The surface this nanobody covers on the bacterial ribonuclease P protein component is made of strands, the loops around them and a little helix, and it mixes nonpolar side chains with charged ones and exposed backbone. All structures and outcomes here are predictions, with no binding measurements behind them.

The target: MLPFKNRLTRKKDHEQVQKLGNFVSLDNIAIKFMPNDLRDVRVGIVVGLKYSKKAVERNLVKRMIREIVQAELKNMEKGVDIVIMARKREEEKTRNINFKKNIQEALTRGQLLIKTKEKI

The starting nanobody: QVQLQESGGGLVQAGGSLRLSCATSTHISSFFGIAWFRQAPGKEREFVAVLRLSGGSTDYANSVKNRFTISRDNAKNTVYLQMNSLKPEDTAVYYCAASRNLRASVGNLGEWNWGQGTQVTVSS

Backbone model:
Amino acid sequence: MLPFKNRLTRKKDHEQVQKLGNFVSLDNIAIKFMPNDLRDVRVGIVVGLKYSKKAVERNLVKRMIREIVQAELKNMEKGVDIVIMARKREEEKTRNINFKKNIQEALTRGQLLIKTKEKI
Amino acid sequence: QVQLQESGGGLVQAGGSLRLSCATSTHISSFFGIAWFRQAPGKEREFVAVLRLSGGSTDYANSVKNRFTISRDNAKNTVYLQMNSLKPEDTAVYYCAASRNLRASVGNLGEWNWGQGTQVTVSS
């Protein structure tokens, strides 16, 4: 479970990121992200009806993404609001494969992971 | 493409003040950094001031510290450079620059999108 300070909970903040955020799309994951005025990262997770009409499936994927994000929190750049969206692949039957890999790669492409060796 | 438009340049006496403006075609909150650089005749383009929108921090070149202030107005989609106590050595073309790269370095000019520049001339 994400700490409260790391949750993007307000509808207005969520909508700002969706409207104005920079976009990275990779396989079954898309992310939008923009700067915030805080010293923390805030994360929202979206698994909508277009992904699955079954609430049980949506909740399972949402928990899976939350666990992946929670493991990455200490390695994420601060001062960013991020919305992570699960997307339906052309292949409709296997949606859970590589969520971890795809999220990690999307964060890398967005330059949202801290580069500890590049502080010179 | 991001379009940046500087304005507010001109001729000013030493000790005077001038405010530069930079309007952006894209909402300011989509950028991770907005900066001012300058280029005097025969010299390399050099860093002046940066606003890091992630966390809201600012930084300045030593030569302009305490005289220049970078600021923004999100409603007008504009970034400002307030220049006080101007000196003849501040004479240059001033460029607005913006980046969507969270790690954009003021030392790496290739990481920035550039405006056209505005001339500032400080007479003695």

Residues are numbered sequentially along each chain, not by an antibody scheme. Each step alters the best design so far, the parent sequence, which stays in place unless a variant improves on it. Changes always refer to nanobody residues.

The first step, G55→K, replaces a CDR2 glycine whose backbone hydrogen-bonds to that of target N36. It is predicted to be tolerated, with no clear gain, so the parent sequence stays. The lysine only grazes target R39, and backbone hydrogen bonds to target N22 and G79 lapse at little apparent cost.

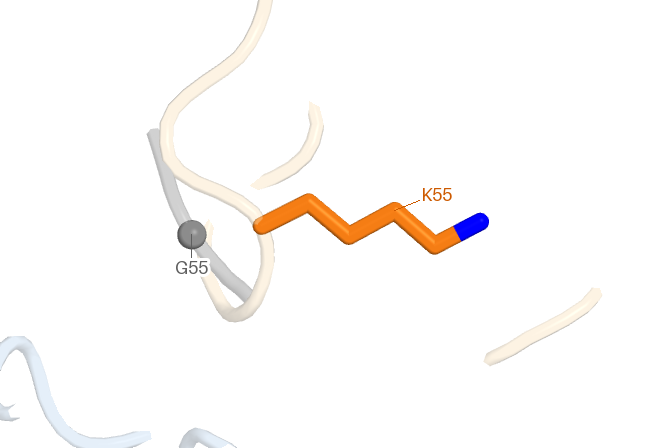
G55→K, with the old binder overlaid on the new pose and no target residue near enough to draw; close-ups show old side chains gray, new ones orange and target residues blue. Each close-up shows one of several predicted models, with close polar atoms joined by dashes; the text counts only contacts that most of the models share.

F32→Y adds a hydroxyl to a CDR1 ring that rests on target F33, M34, P35 and V80. The change is predicted to be severely damaging, and no reliable binding pose emerges. This nonpolar patch probably offers the hydroxyl nothing to replace the water it would shed.

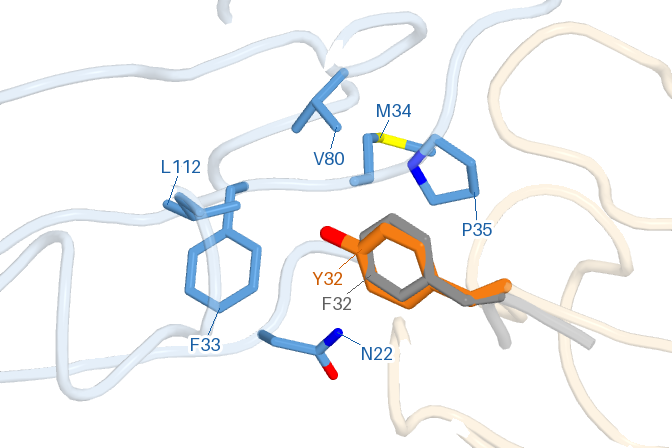
F32→Y with target F33, M34, P35 and V80.

Next, F32→Y is combined with S30→G and G55→S, at residues whose backbones bond to target N22 and N36 respectively. The set is predicted to diminish binding greatly, again leaving the pose uncertain. The tyrosine could account for this alone, so little is learned about its companions.

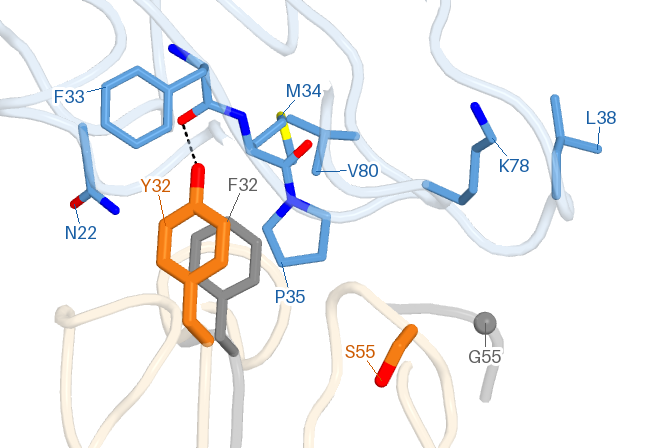
F32→Y and G55→S with target F33, M34, P35, K78 and V80.

G55→R revisits the glycine bonded to target N36, along with two CDR3 changes: L102→I, at a leucine lying against target E77, and G107→Q, at a residue with no lasting contact. Together they are predicted to boost binding, and all enter the parent sequence. I102 still lies against E77, R55 brushes target R39, and nanobody R103 gains a hydrogen bond to the backbone of target Q111. Branching at 102 may steady the loop, but no single change can be credited.

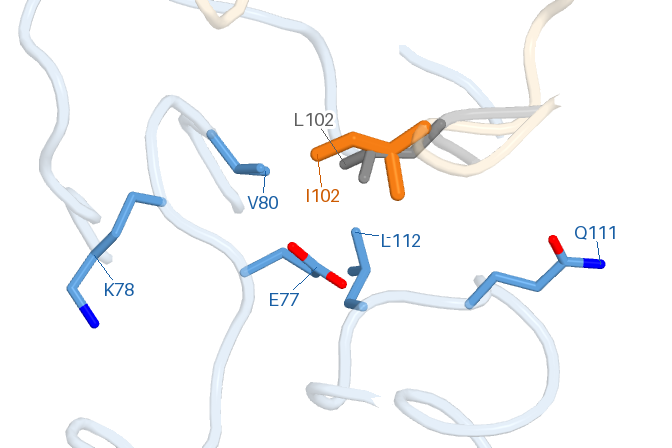
L102→I with target E77, V80, Q111 and L112.

The following step makes S30→T, F32→W and R103→Q. The serine's backbone bonds to target N22, and the phenylalanine covers the nonpolar patch. The arginine forms a salt bridge with target E77 and hydrogen-bonds to the backbone of target Q111 and L113. The combination is predicted to be damaging. Q103 has only a neutral hydrogen bond to E77, and T30 leans on target L20. W32 covers the same patch, but nanobody L53 leaves target P35. Lost charge and a bulkier ring are both plausible causes.

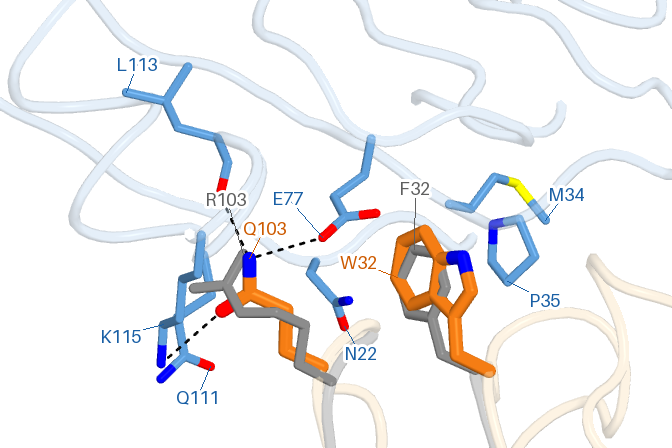
R103→Q and F32→W with target M34, P35, E77, Q111 and L113.

R103→K tries another replacement for that arginine, alongside S54→G, at a serine resting on target G79, and R100→S, at an arginine that lies against and bonds to target N22. This step is predicted to be advantageous and is carried forward whole. K103 keeps contact with target E77 and Q111 and the bond to L113, though not the salt bridge. G54 and S100 touch the target lightly, while nanobody S30 gains a hydrogen bond to the backbone of target L20. Smaller side chains may let the loops settle differently.

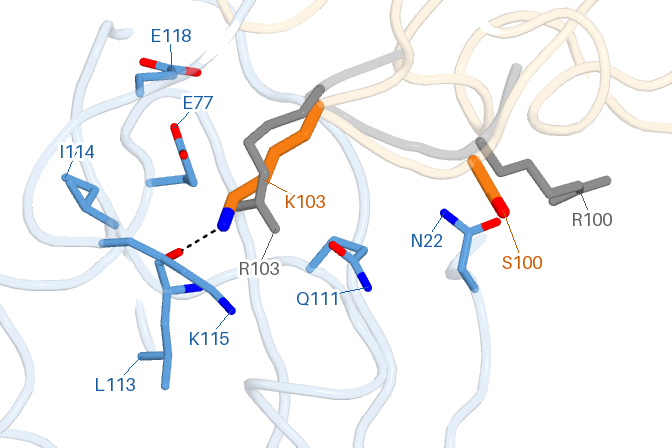
R103→K and R100→S with target N22, E77, Q111 and L113.

In the new parent sequence, R55 forms a salt bridge with target E77, I102 lies against E77 and Q111, and G54 skims the surface near target G79. Making G54→R, R55→N and I102→M is predicted to diminish binding sharply. R54 takes over the salt bridge, N55 disengages, and M102 extends to target V80 and L112, but S30 loses its bond to L20. The added bulk may displace the loops.

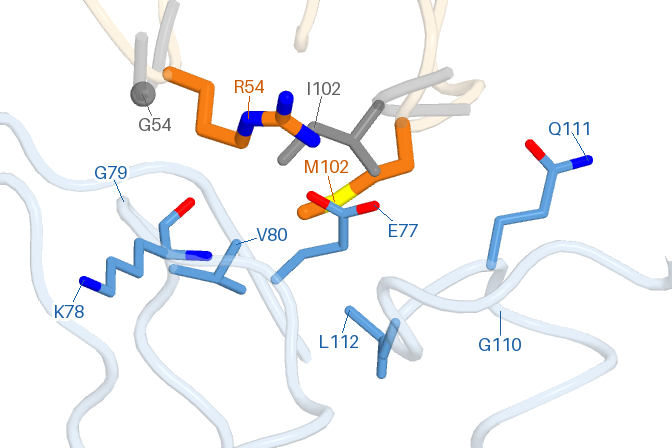
G54→R and I102→M with target E77, K78, G79, V80 and L112.

G54→N and R55→Q alter the same glycine and bridging arginine, while Q107→M replaces a glutamine that grazes target I120. The result is predicted to be damaging. N54 settles on target P35 and G79 and bonds to the backbone of K78, but Q55 and M107 find no stable partner. The new contacts apparently do not repay the lost salt bridge.

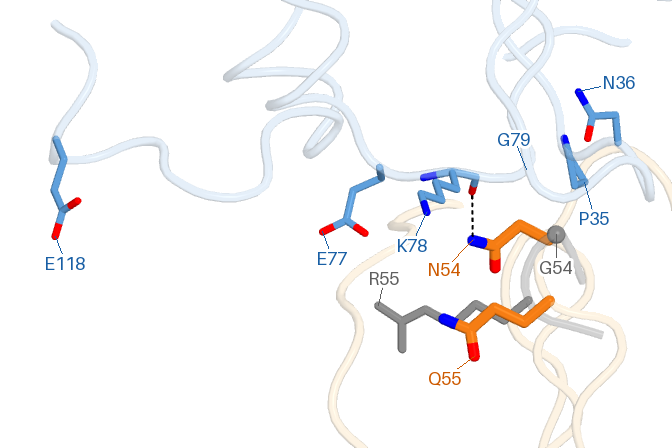
G54→N and R55→Q with target P35, E77, K78 and G79.

I34→L changes a CDR1 residue that has no lasting contact with the target. It is predicted to boost binding, and L34 joins the parent sequence. The leucine makes no lasting contact either, so the interface does not explain the gain; an effect on the nanobody's own packing is possible.

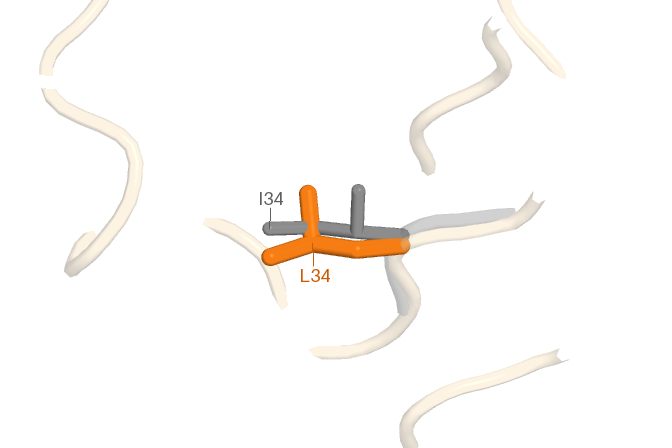
I34→L, with no target residue near enough to draw.

R55→G and K103→R restore starting residues, replacing the arginine paired with target E77 and the lysine that touches E77, Q111 and L113. With them comes Q107→Y, at a position now out of contact. The predicted effect is strongly damaging. G55 bonds through its backbone to target R39, and Y107 stays unengaged. R103 bridges to E77 but sits near the like charge of target K115, so it may be a poor substitute for the bridge from 55.

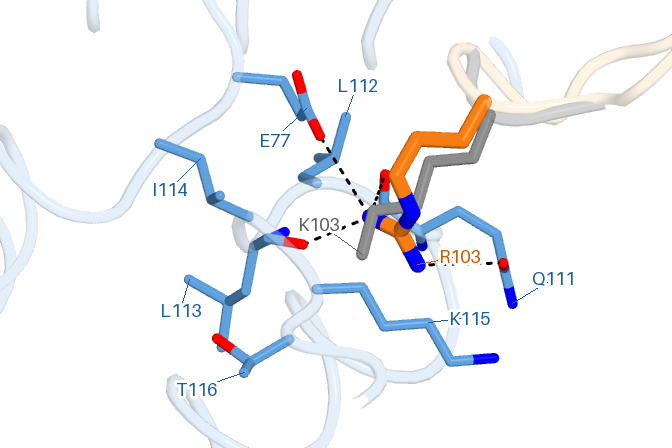
K103→R with target E77, Q111, L113 and K115.

R55→I changes only the arginine paired with target E77. This is predicted to diminish binding greatly. The isoleucine rests on target K78 and its backbone bonds to R39, while nanobody R72 gains a salt bridge to target D37. Since these gains do not compensate, the pairing of R55 with E77 probably matters in this parent sequence.

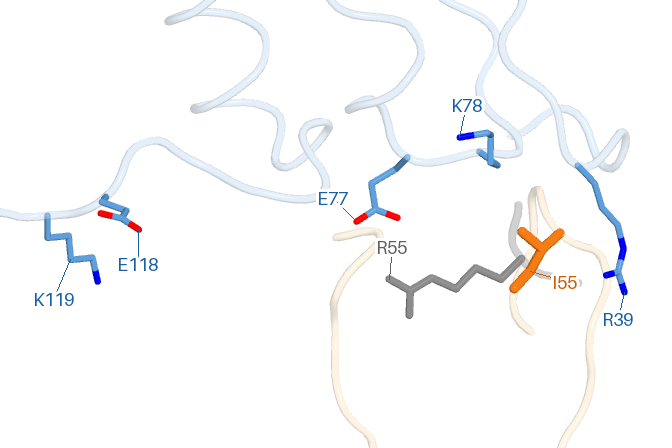
R55→I with target R39, E77 and K78.

F31→L, N101→L and S105→T alter, in turn, a residue grazing target P35, one resting on target Q111 and one out of contact. They are predicted to be damaging. Each replacement behaves much like its predecessor, but S30 loses its bond to target L20, and S100 loses one it makes to target N22 in the parent sequence. The cost may therefore be indirect.

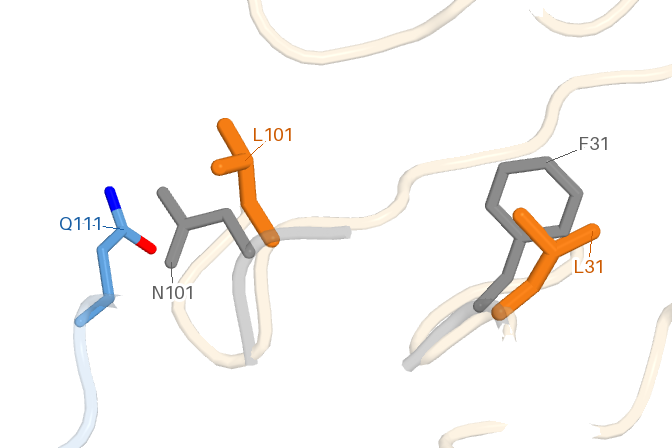
N101→L and F31→L with target Q111.

S30→Y replaces the serine that bonds to the backbone of target L20 and, through its own backbone, to target N22. It is predicted to diminish binding. The tyrosine lies across target G21 and N22 and hydrogen-bonds to N22, but the bond to L20 disappears, as does that from S100 to N22. A large ring seems to disturb a network that suits small polar groups.

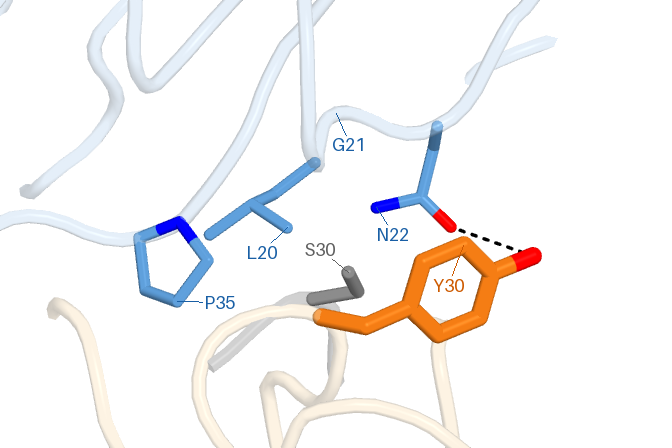
S30→Y with target L20, G21 and N22.

R52→G and G56→E change CDR2 residues with no lasting contact, and N101→R replaces the asparagine on target Q111. The step is predicted to be highly damaging. Positions 52 and 56 remain unengaged, and R101 only brushes Q111. Although K103 gains a salt bridge to target E77, R55 loses its own and S30 lets go of L20. Moving a glycine within CDR2 and adding an acid beside R55 may reshape that loop.

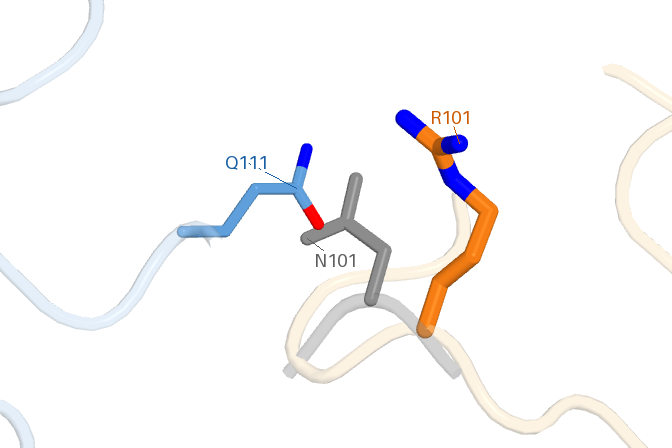
N101→R with target Q111.

F32→W enlarges the ring on the nonpolar patch, S100→T adds a methyl to the serine bonded to target N22, and S105→Y alters a residue out of contact. A steep fall in binding is predicted. W32 keeps the patch, and both it and the backbone of T100 bond to N22, but S30 loses its bonds to L20 and N22. Y105 stays unengaged. Crowding near N22 is a possible cause.

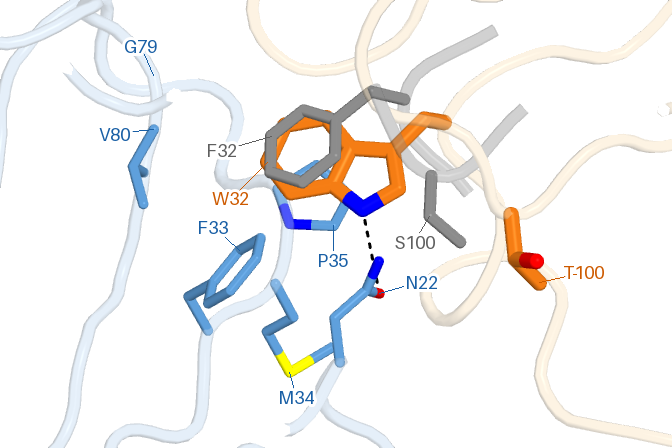
F32→W and S100→T with target N22, F33, M34, P35 and V80.

H27→F and L53→Y replace residues resting on target L20 and P35 respectively, while S105→I alters the unengaged serine. The set is predicted to be severely damaging, and no dependable pose is found. The larger side chains may not fit, though the cause cannot be isolated.

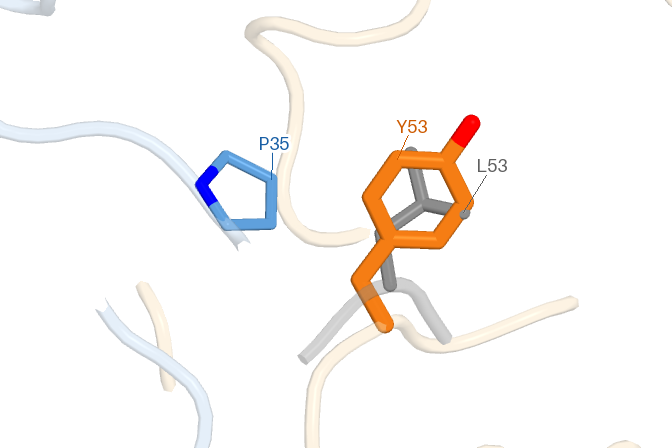
L53→Y with target P35.

S30→D puts a charge on the serine bonded to target L20 and N22, accompanied by R52→P and E111→I at nanobody positions without lasting contact. These changes are predicted to diminish binding drastically, with no trustworthy pose. Aspartate cannot donate a hydrogen bond as the serine hydroxyl does, and proline may distort CDR2; either could contribute.

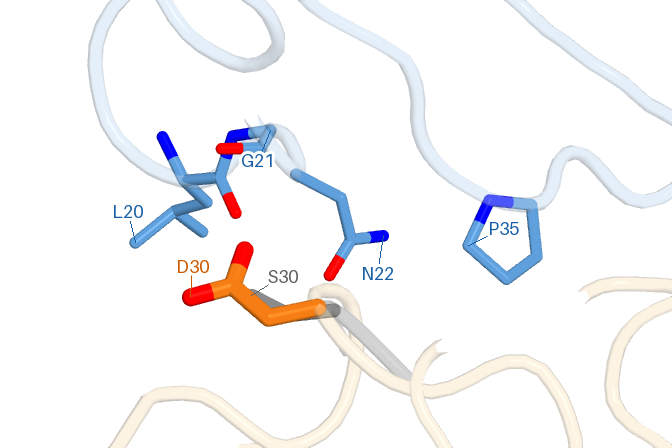
S30→D, overlaid on the parent sequence's pose, with target L20, G21 and N22.

The best design carries I34→L, S54→G, G55→R, R100→S, L102→I, R103→K and G107→Q. It is predicted to bind far better than the start, with a confidently modelled interface.

Its sequence: QVQLQESGGGLVQAGGSLRLSCATSTHISSFFGLAWFRQAPGKEREFVAVLRLGRGSTDYANSVKNRFTISRDNAKNTVYLQMNSLKPEDTAVYYCAASSNIKASVQNLGEWNWGQGTQVTVSS

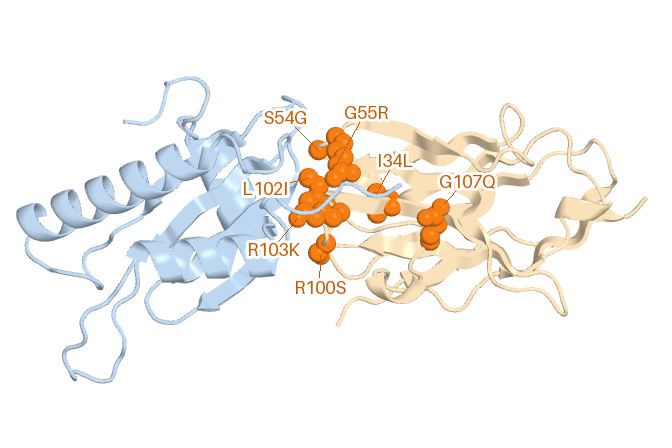
The final complex, with the target pale blue, the nanobody pale orange and side chains that differ from the start as orange spheres.

Against this target, the predictions favor phenylalanine at nanobody position 32 over target F33, M34, P35 and V80, and arginine at 55 paired with target E77. They favor a small hydrogen-bond donor, serine, at 30 beside target L20 and N22, and leucine at 34 behind the interface. With support only from combined changes, they also favor serine at 100 by N22, glycine at 54, isoleucine at 102 against E77, and lysine at 103 reaching Q111 and the L113 backbone. Nanobody H27, L53 and N101 complete the contact, on target L20, P35 and Q111 respectively.

The predictions argue against tyrosine at 30 or 32, against an uncharged residue at 55 once the salt bridge has formed, and less firmly against tryptophan at 32. Extra contacts are a poor guide here, since variants that gain them while losing the bonds of S30 or R55 repeatedly fare worse.